Interviewer: What is the target?

Designer: A bacterial glutamine-hydrolyzing carbamoyl-phosphate synthase, possibly just one domain of it. The site is a largely hydrophobic patch formed by a helix and neighbouring strands, bordered by polar and charged residues.

Interviewer: The target sequence is: MLGICLGHQVVARAFGARTFKLKFGHRGANHPVKDLHTGRVFITSQNHGYAVDPDGLHGGIQVSQVHLNDGTVEGLWHQELPVLTIQYHSEASPGPLDNVYIFDRFLEMVKAHREAR

The starting design, a 77-residue minibinder, is: QLEDIFYALFSLYYILLNAKKLSKSTLRRILRNLRTVAIEIVKSETKNKPKKERKRIIKRAKKTLREIRKIILKANQ

Folding the sequences together gives this model.
Amino acid sequence: MLGICLGHQVVARAFGARTFKLKFGHRGANHPVKDLHTGRVFITSQNHGYAVDPDGLHGGIQVSQVHLNDGTVEGLWHQELPVLTIQYHSEASPGPLDNVYIFDRFLEMVKAHREAR
Amino acid sequence: QLEDIFYALFSLYYILLNAKKLSKSTLRRILRNLRTVAIEIVKSETKNKPKKERKRIIKRAKKTLREIRKIILKANQ
């Protein structure tokens, strides 16, 4: 599954995290995000007032993406289950390659899950 | 946005049907947290319903989630 925006927060809470209110929110077209697995940095468009607090995350879920300006959680990835999440909407990003990147990451997860069975 | 929430909720329940790689205690913790989130969503979505109807909907949701939990735990024995 690919959890997006509020779906990302549902998944985070299922794995023991809480959400917290950002003082000013993440709103606009210039939000740099890093994928911790690939090292790739890309610019996102965001419009949300709450972020995931990773304290209490458990059950094999990991932080996979972070906001470079404030270090907040921007994505999750599960070690065993086919679960990937992003806080931002990839279709609202400045470039079409960012949409392709997230779908490629999800496809890699699906392939790895099928092979590990 | 509501569709994103329901998609994530039901997709995660579906994925947990095949989660034998997780320990039983871990799976139970996830199911507990997921139920909490699911009930909060139902309460938020029914806040404008008549009190008797809202109570009935929440009770039905709790019963359904209890049955889903049983199915998931059995499937991962």

How do they meet?

Designer: The binder's first helix lies against target Met1, Leu6, Gly7, Val10 and Phe15, reaching Leu81 to Val83. Its second helix covers target Arg13, Ala14 and His58. All structures and mutation effects here are computed, not measured. Each round is compared with the reference, the best design so far.

Interviewer: Describe the change in predicted affinity from A8G, R29K, I30F and T36A.

Designer: It falls sharply, and no reliable pose emerges. Binder Ala8 sits against target Gly7 and Val10, and binder Ile30 against target Phe15. Glycine may weaken the helix and phenylalanine may crowd its neighbour, but the four effects can't be separated.

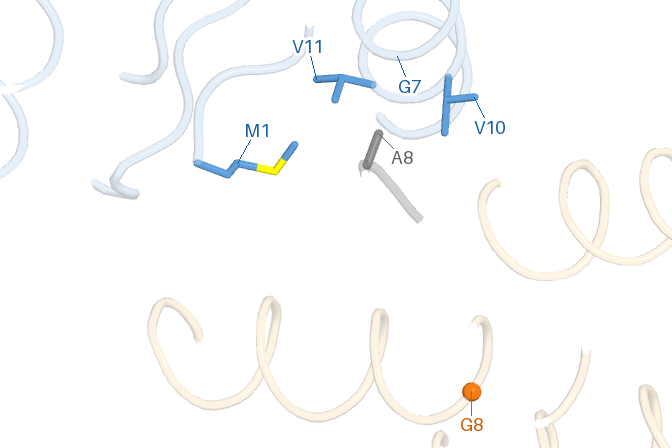
A8G laid onto the earlier pose, with the old side chain gray, the new residue orange, and target Met1, Gly7, Val10 and Val11 blue. Each close-up shows one of several predicted models, with close polar atoms joined by dashes; some don't hold up in repeat predictions, and the text doesn't count them.

Interviewer: Is the design a worse binder after Q1D and R29S?

Designer: No, it is predicted to bind better, and becomes the reference. Binder Arg29 rests against target His58, whereas the short Ser29 hydrogen-bonds to it. That may explain the gain, though Asp1, which only grazes target Leu6, could contribute.

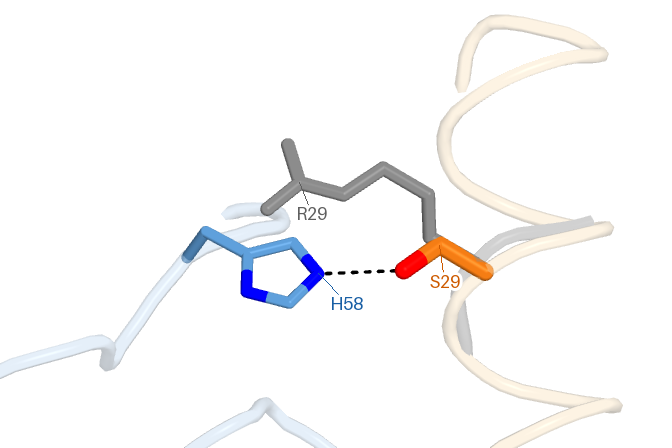
R29S beside target His58.

Interviewer: What do D4E, K21S, K43E and E45D do to affinity?

Designer: They raise it in the prediction, and all four carry forward. Binder Asp4 only brushes target His89, while the longer Glu4 reaches it with a hydrogen bond. Ser21 gives up lysine's salt bridge to target Glu80 but stays in contact, and binder Ala19 now meets target Leu81. Positions 43 and 45 make no lasting contact.

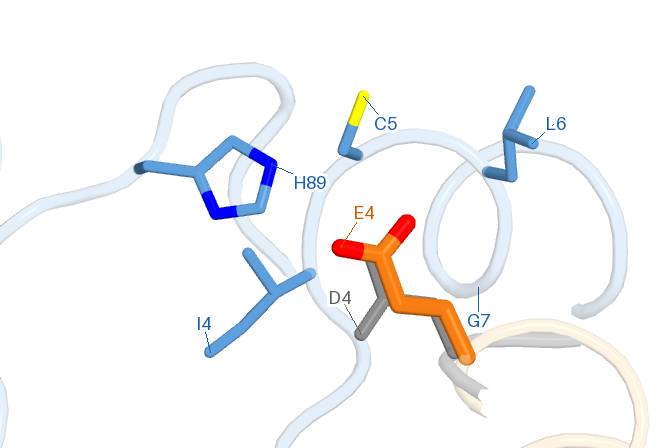
D4E near target Leu6, Gly7 and His89.

Interviewer: Which way do L27A and V37I shift affinity?

Designer: Steeply downward, as modelled. Binder Ile37 touches target Val10 and Arg13 just as valine does, and the loop contacts around target Glu80 and Leu81 rearrange. Binder position 27 is off the interface either way, so losing its leucine may undermine the binder's own fold.

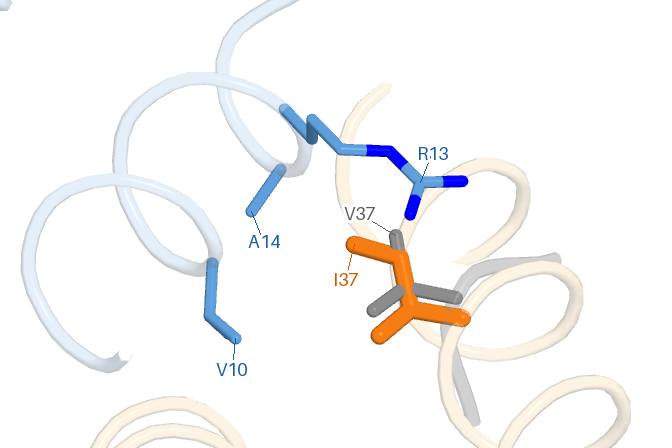
V37I beside target Val10, Arg13 and Ala14.

Interviewer: Do D1M, A8M, I30L and V37F favour binding or disfavour it?

Designer: The prediction strongly disfavours them, with no dependable pose. Binder Ala8 and Val37 both lie against target Val10, and much bulkier side chains there could push the helices away. The other two mutations may add to that.

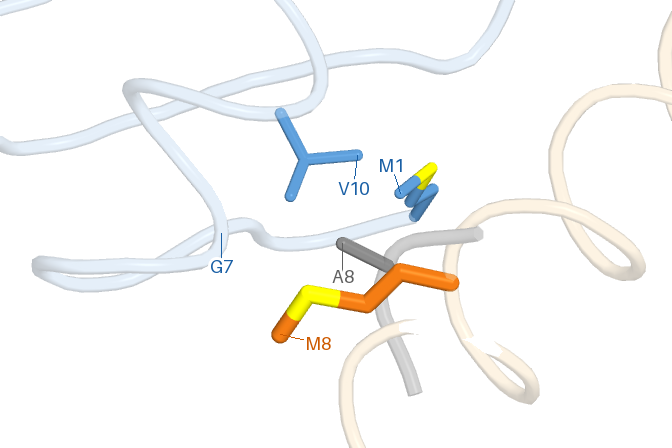
A8M near target Met1, Gly7 and Val10.

Interviewer: Will the target be bound less tightly after A8T, V37I and I41L?

Designer: Yes, less tightly is the expectation. Binder Thr8 adds contact with target Met1, yet the bond from binder Glu4 to target His89 is lost, as is binder Leu12's contact with target Phe15. A branched residue at 8 may displace the first helix. Ile37 keeps valine's partners, and position 41 stays clear of the target.

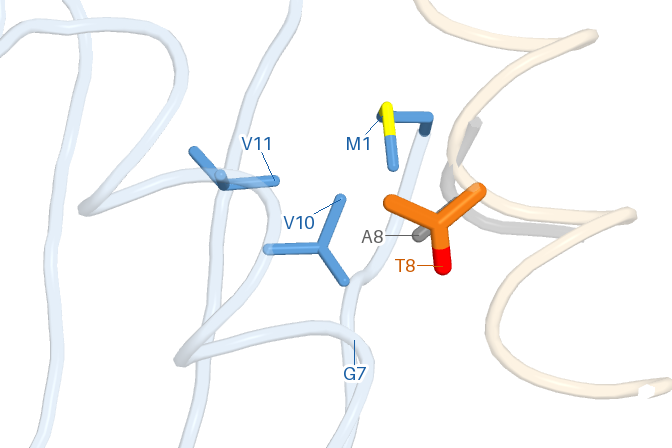
A8T among target Met1, Gly7, Val10 and Val11.

Interviewer: How does predicted affinity change with L16R alone?

Designer: It plunges, and the pose becomes uncertain. Binder Leu16 only skims target Leu81, so lost contact explains little. Arginine may put a charge where the binder's own packing needs a hydrophobic group.

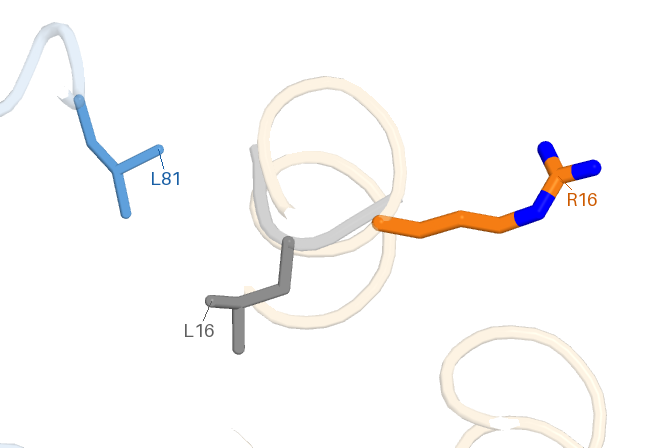
L16R laid onto the earlier pose, near target Leu81.

Interviewer: Is it a worse binder with I5L, S21G, S25T and V37A?

Designer: Yes, far worse by prediction. Binder Leu5 only grazes target Leu6 and Val10, which isoleucine presses against. Gly21 leaves target Glu80, Ala37 no longer reaches target Val10, and binder positions 4, 8 and 19 lose contacts too. Position 25 stays off the interface. The loosening is too widespread to pin on one mutation.

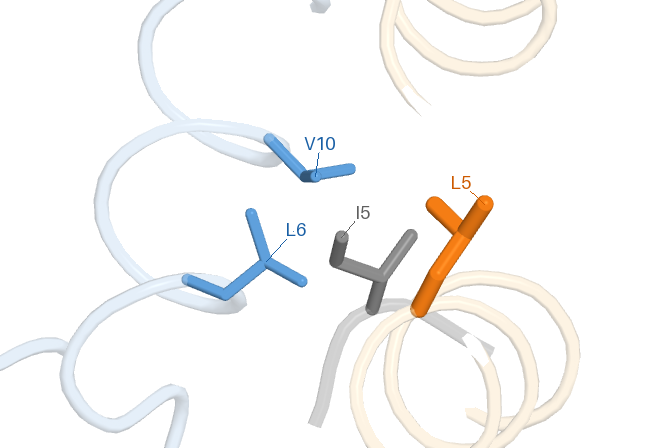
I5L beside target Leu6 and Val10.

Interviewer: What do E4D, L12N, L22E and E40R do to affinity?

Designer: They lower the computed affinity greatly, leaving no credible pose. Asn12 puts a polar group where leucine meets target Met1 and Phe15. Arg40 replaces a salt bridge to target Arg13 with likely repulsion. Asp4 shortens the reach to target His89, and Glu22 brings charge near target Leu81. Any could contribute.

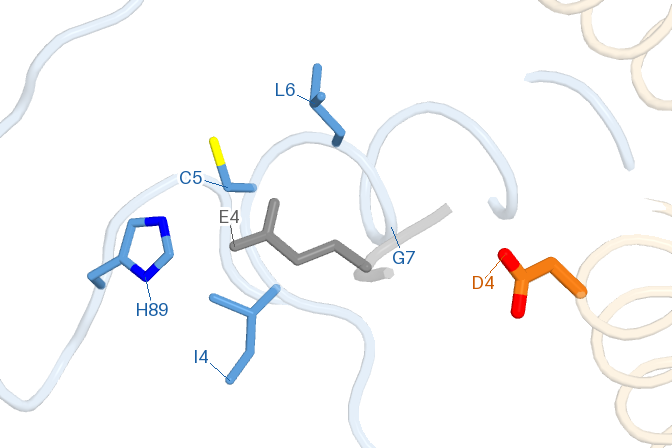
E4D laid onto the earlier pose, near target Leu6, Gly7 and His89.

Interviewer: Predict the direction for Y7L.

Designer: Downward; affinity likely drops. Binder Tyr7 lightly touches target Met1 and Leu2, and leucine holds neither. As this is the only mutation, the ring seems more useful than its faint contact suggests.

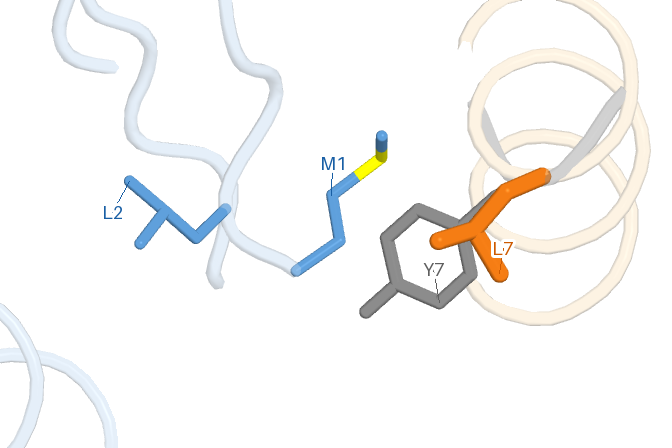
Y7L near target Met1 and Leu2.

Interviewer: Do E4D, L12V, I30F and L34F favour binding?

Designer: They heavily disfavour it in the prediction, which finds no settled pose. Binder Ile30 and Leu34 both rest on target Ala14, where two rings may not fit. Meanwhile, Val12 and Asp4 shorten side chains that reach target Phe15 and His89, respectively.

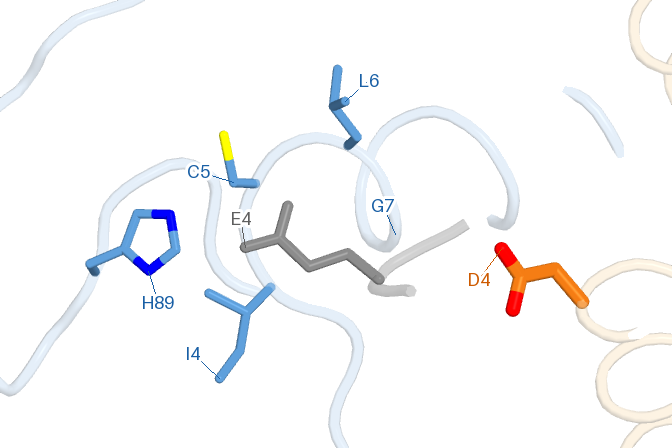
E4D laid onto the earlier pose, with target Ile4, Cys5 and His89.

Interviewer: Will binding be less tight after D1I, Y7V, A8M and L22N?

Designer: Yes, it is predicted to be much weaker, without a trustworthy pose. The binder again loses the Tyr7 ring and gains bulk opposite target Gly7, both plausible causes. Positions 1 and 22 start with only glancing contacts.

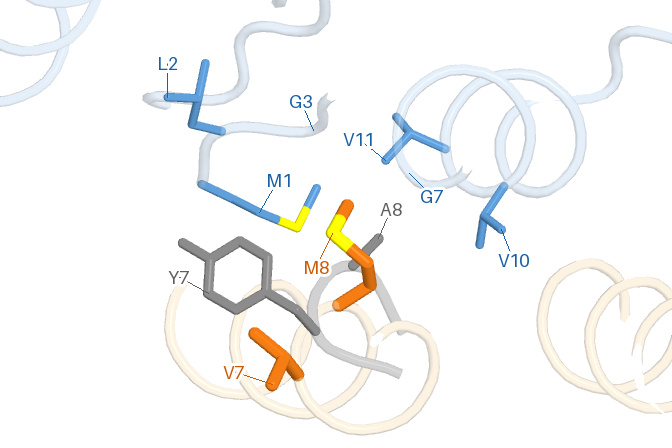
A8M and Y7V near target Met1, Leu2, Gly7 and Val10.

Interviewer: Describe the change in predicted affinity from F10Y, Y14E and V37I.

Designer: It rises, and this becomes the reference. Binder positions 10 and 14 have no stable target contact before or after, and Ile37 still meets target Val10 and Arg13. Binder Leu22 settles against target Leu81, while contacts with target Phe15 and Val83 drop out. That doesn't clearly explain the gain. V37I also appears in two weaker variants, so its own effect is unresolved.

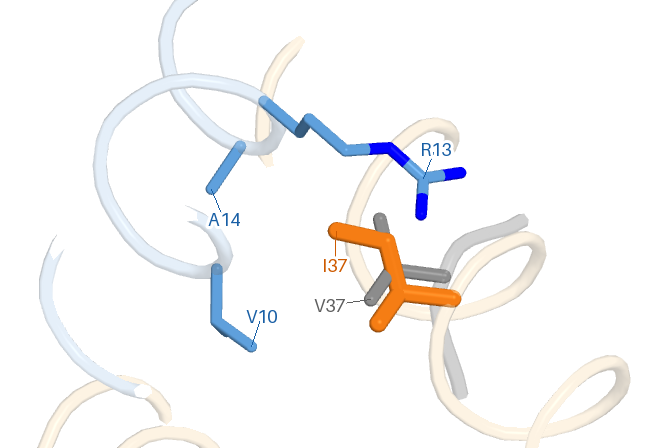
V37I with target Val10, Arg13 and Ala14.

Interviewer: Is it a worse binder after E4R?

Designer: No, it is predicted to bind about the same, so the reference keeps Glu4. That glutamate hydrogen-bonds to target His89 and the backbone of target Leu6, while arginine rests against target Ile4 instead. Apparently those bonds are replaceable, and a long side chain of either charge can serve.

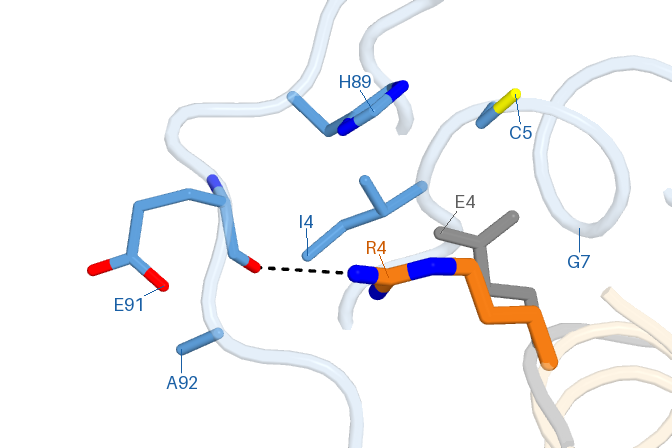
E4R with the old binder laid onto the new pose, near target Ile4, Gly7 and His89.

Interviewer: What do E4D, L12I, S21N and E40D do to affinity?

Designer: They lower it drastically in the prediction, and no pose is convincing. Each is conservative, but shorter acids may miss target His89 and Arg13. Ile12 branches differently from the leucine lying on target Met1 and Val11, and Asn21 adds bulk beside target Glu80. Small mismatches may accumulate.

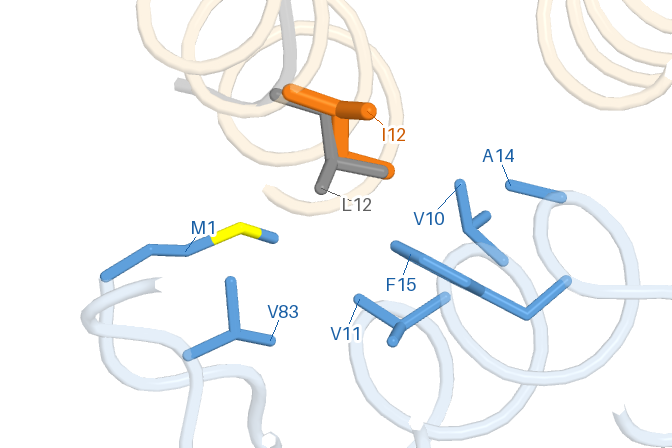
L12I among target Met1, Val11 and Phe15.

Interviewer: Which way do Y7V, A8G and N33L shift affinity?

Designer: Far downward, by prediction, with no clear pose. Binder Asn33 hydrogen-bonds to the backbone of target Ala14, which a leucine side chain cannot do. The Tyr7 ring and Ala8 methyl also disappear, so the cause may be shared.

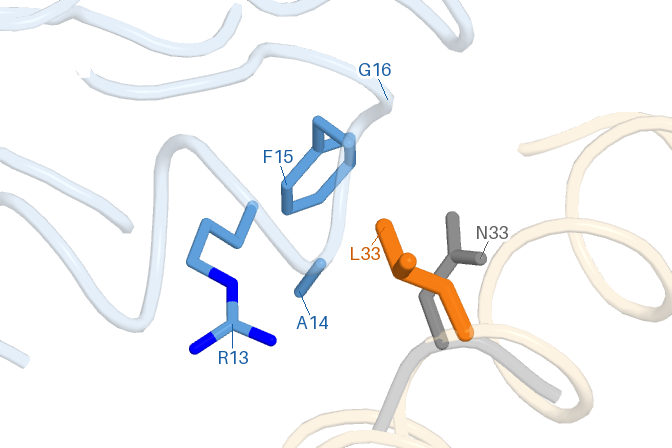
N33L laid onto the earlier pose, near target Arg13, Ala14 and Phe15.

Interviewer: Does I5A favour binding or disfavour it?

Designer: It favours predicted binding, and carries forward. Binder Ile5 contacts target Leu6 and Val10, and alanine keeps only Leu6. Binder Thr26 leaves target Gly59, but binder Ile15 regains target Val83 and Ile37 adds target Ala14. The smaller, helix-friendly residue may let the binder seat better.

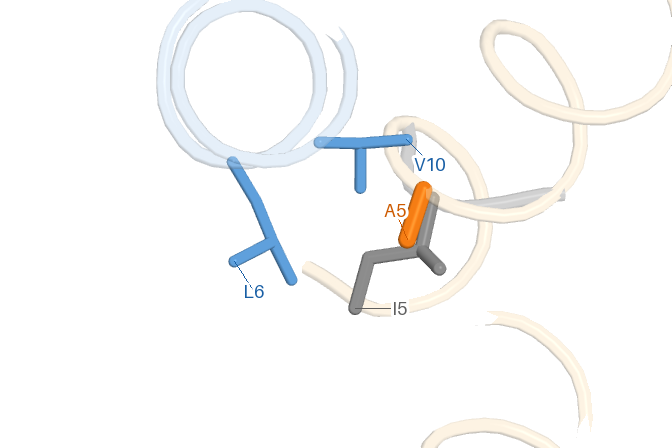
I5A beside target Leu6 and Val10.

Interviewer: Will the target be bound less tightly after Y7D, L12M, L22A and E40A?

Designer: Yes, much less tightly in the prediction, with no reliable pose. Ala40 cannot form the salt bridge to target Arg13, and Ala22 cuts back the side chain resting on target Leu81. The ring near target Leu2 goes too, and Met12 reshapes the contact with target Met1 and Phe15. The reference stands.

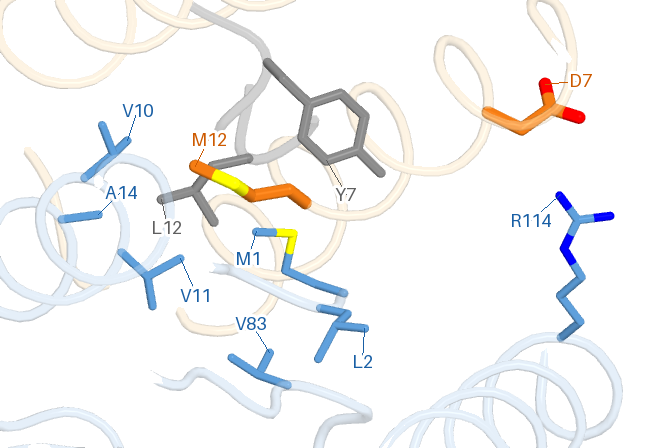
L12M and Y7D near target Met1, Leu2, Val11 and Val83.

Interviewer: Which design is best overall?

Designer: The one carrying Q1D, D4E, I5A, F10Y, Y14E, K21S, R29S, V37I, K43E and E45D. Its modelled interface is confident, and it is predicted to bind far better than the starting design.

Its sequence is: DLEEAFYALYSLYEILLNAKSLSKSTLRSILRNLRTIAIEIVESDTKNKPKKERKRIIKRAKKTLREIRKIILKANQ

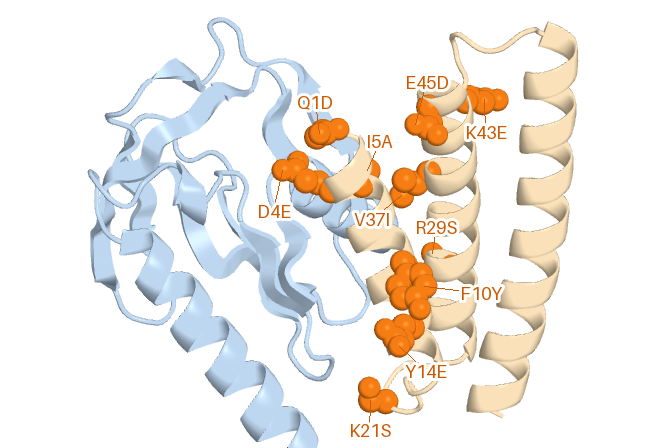
The final complex, with the target pale blue, the binder pale orange, and side chains that differ from the start as orange spheres.

Interviewer: What does this target want from a binder?

Designer: The predictions favour a closely fitted hydrophobic centre. Small alanines at binder positions 5 and 8 face target Leu6, Gly7 and Val10. Binder Leu12 and Ile15 cover target Met1, Phe15 and the Leu81 to Val83 stretch, while binder Ile30, Leu34 and Ile37 surround target Ala14.

At the rim, they favour a long side chain at binder position 4 near target His89, Ser29 for target His58, Asn33 for the target Ala14 backbone, and Glu40 for target Arg13.

Single mutations argue for keeping binder Tyr7 and Leu16 despite their light contacts. On weaker evidence from combined mutations, avoid glycine or bulk at binder position 8, aromatic rings at 30, 34 and 37, and replacing Leu12 or Glu40.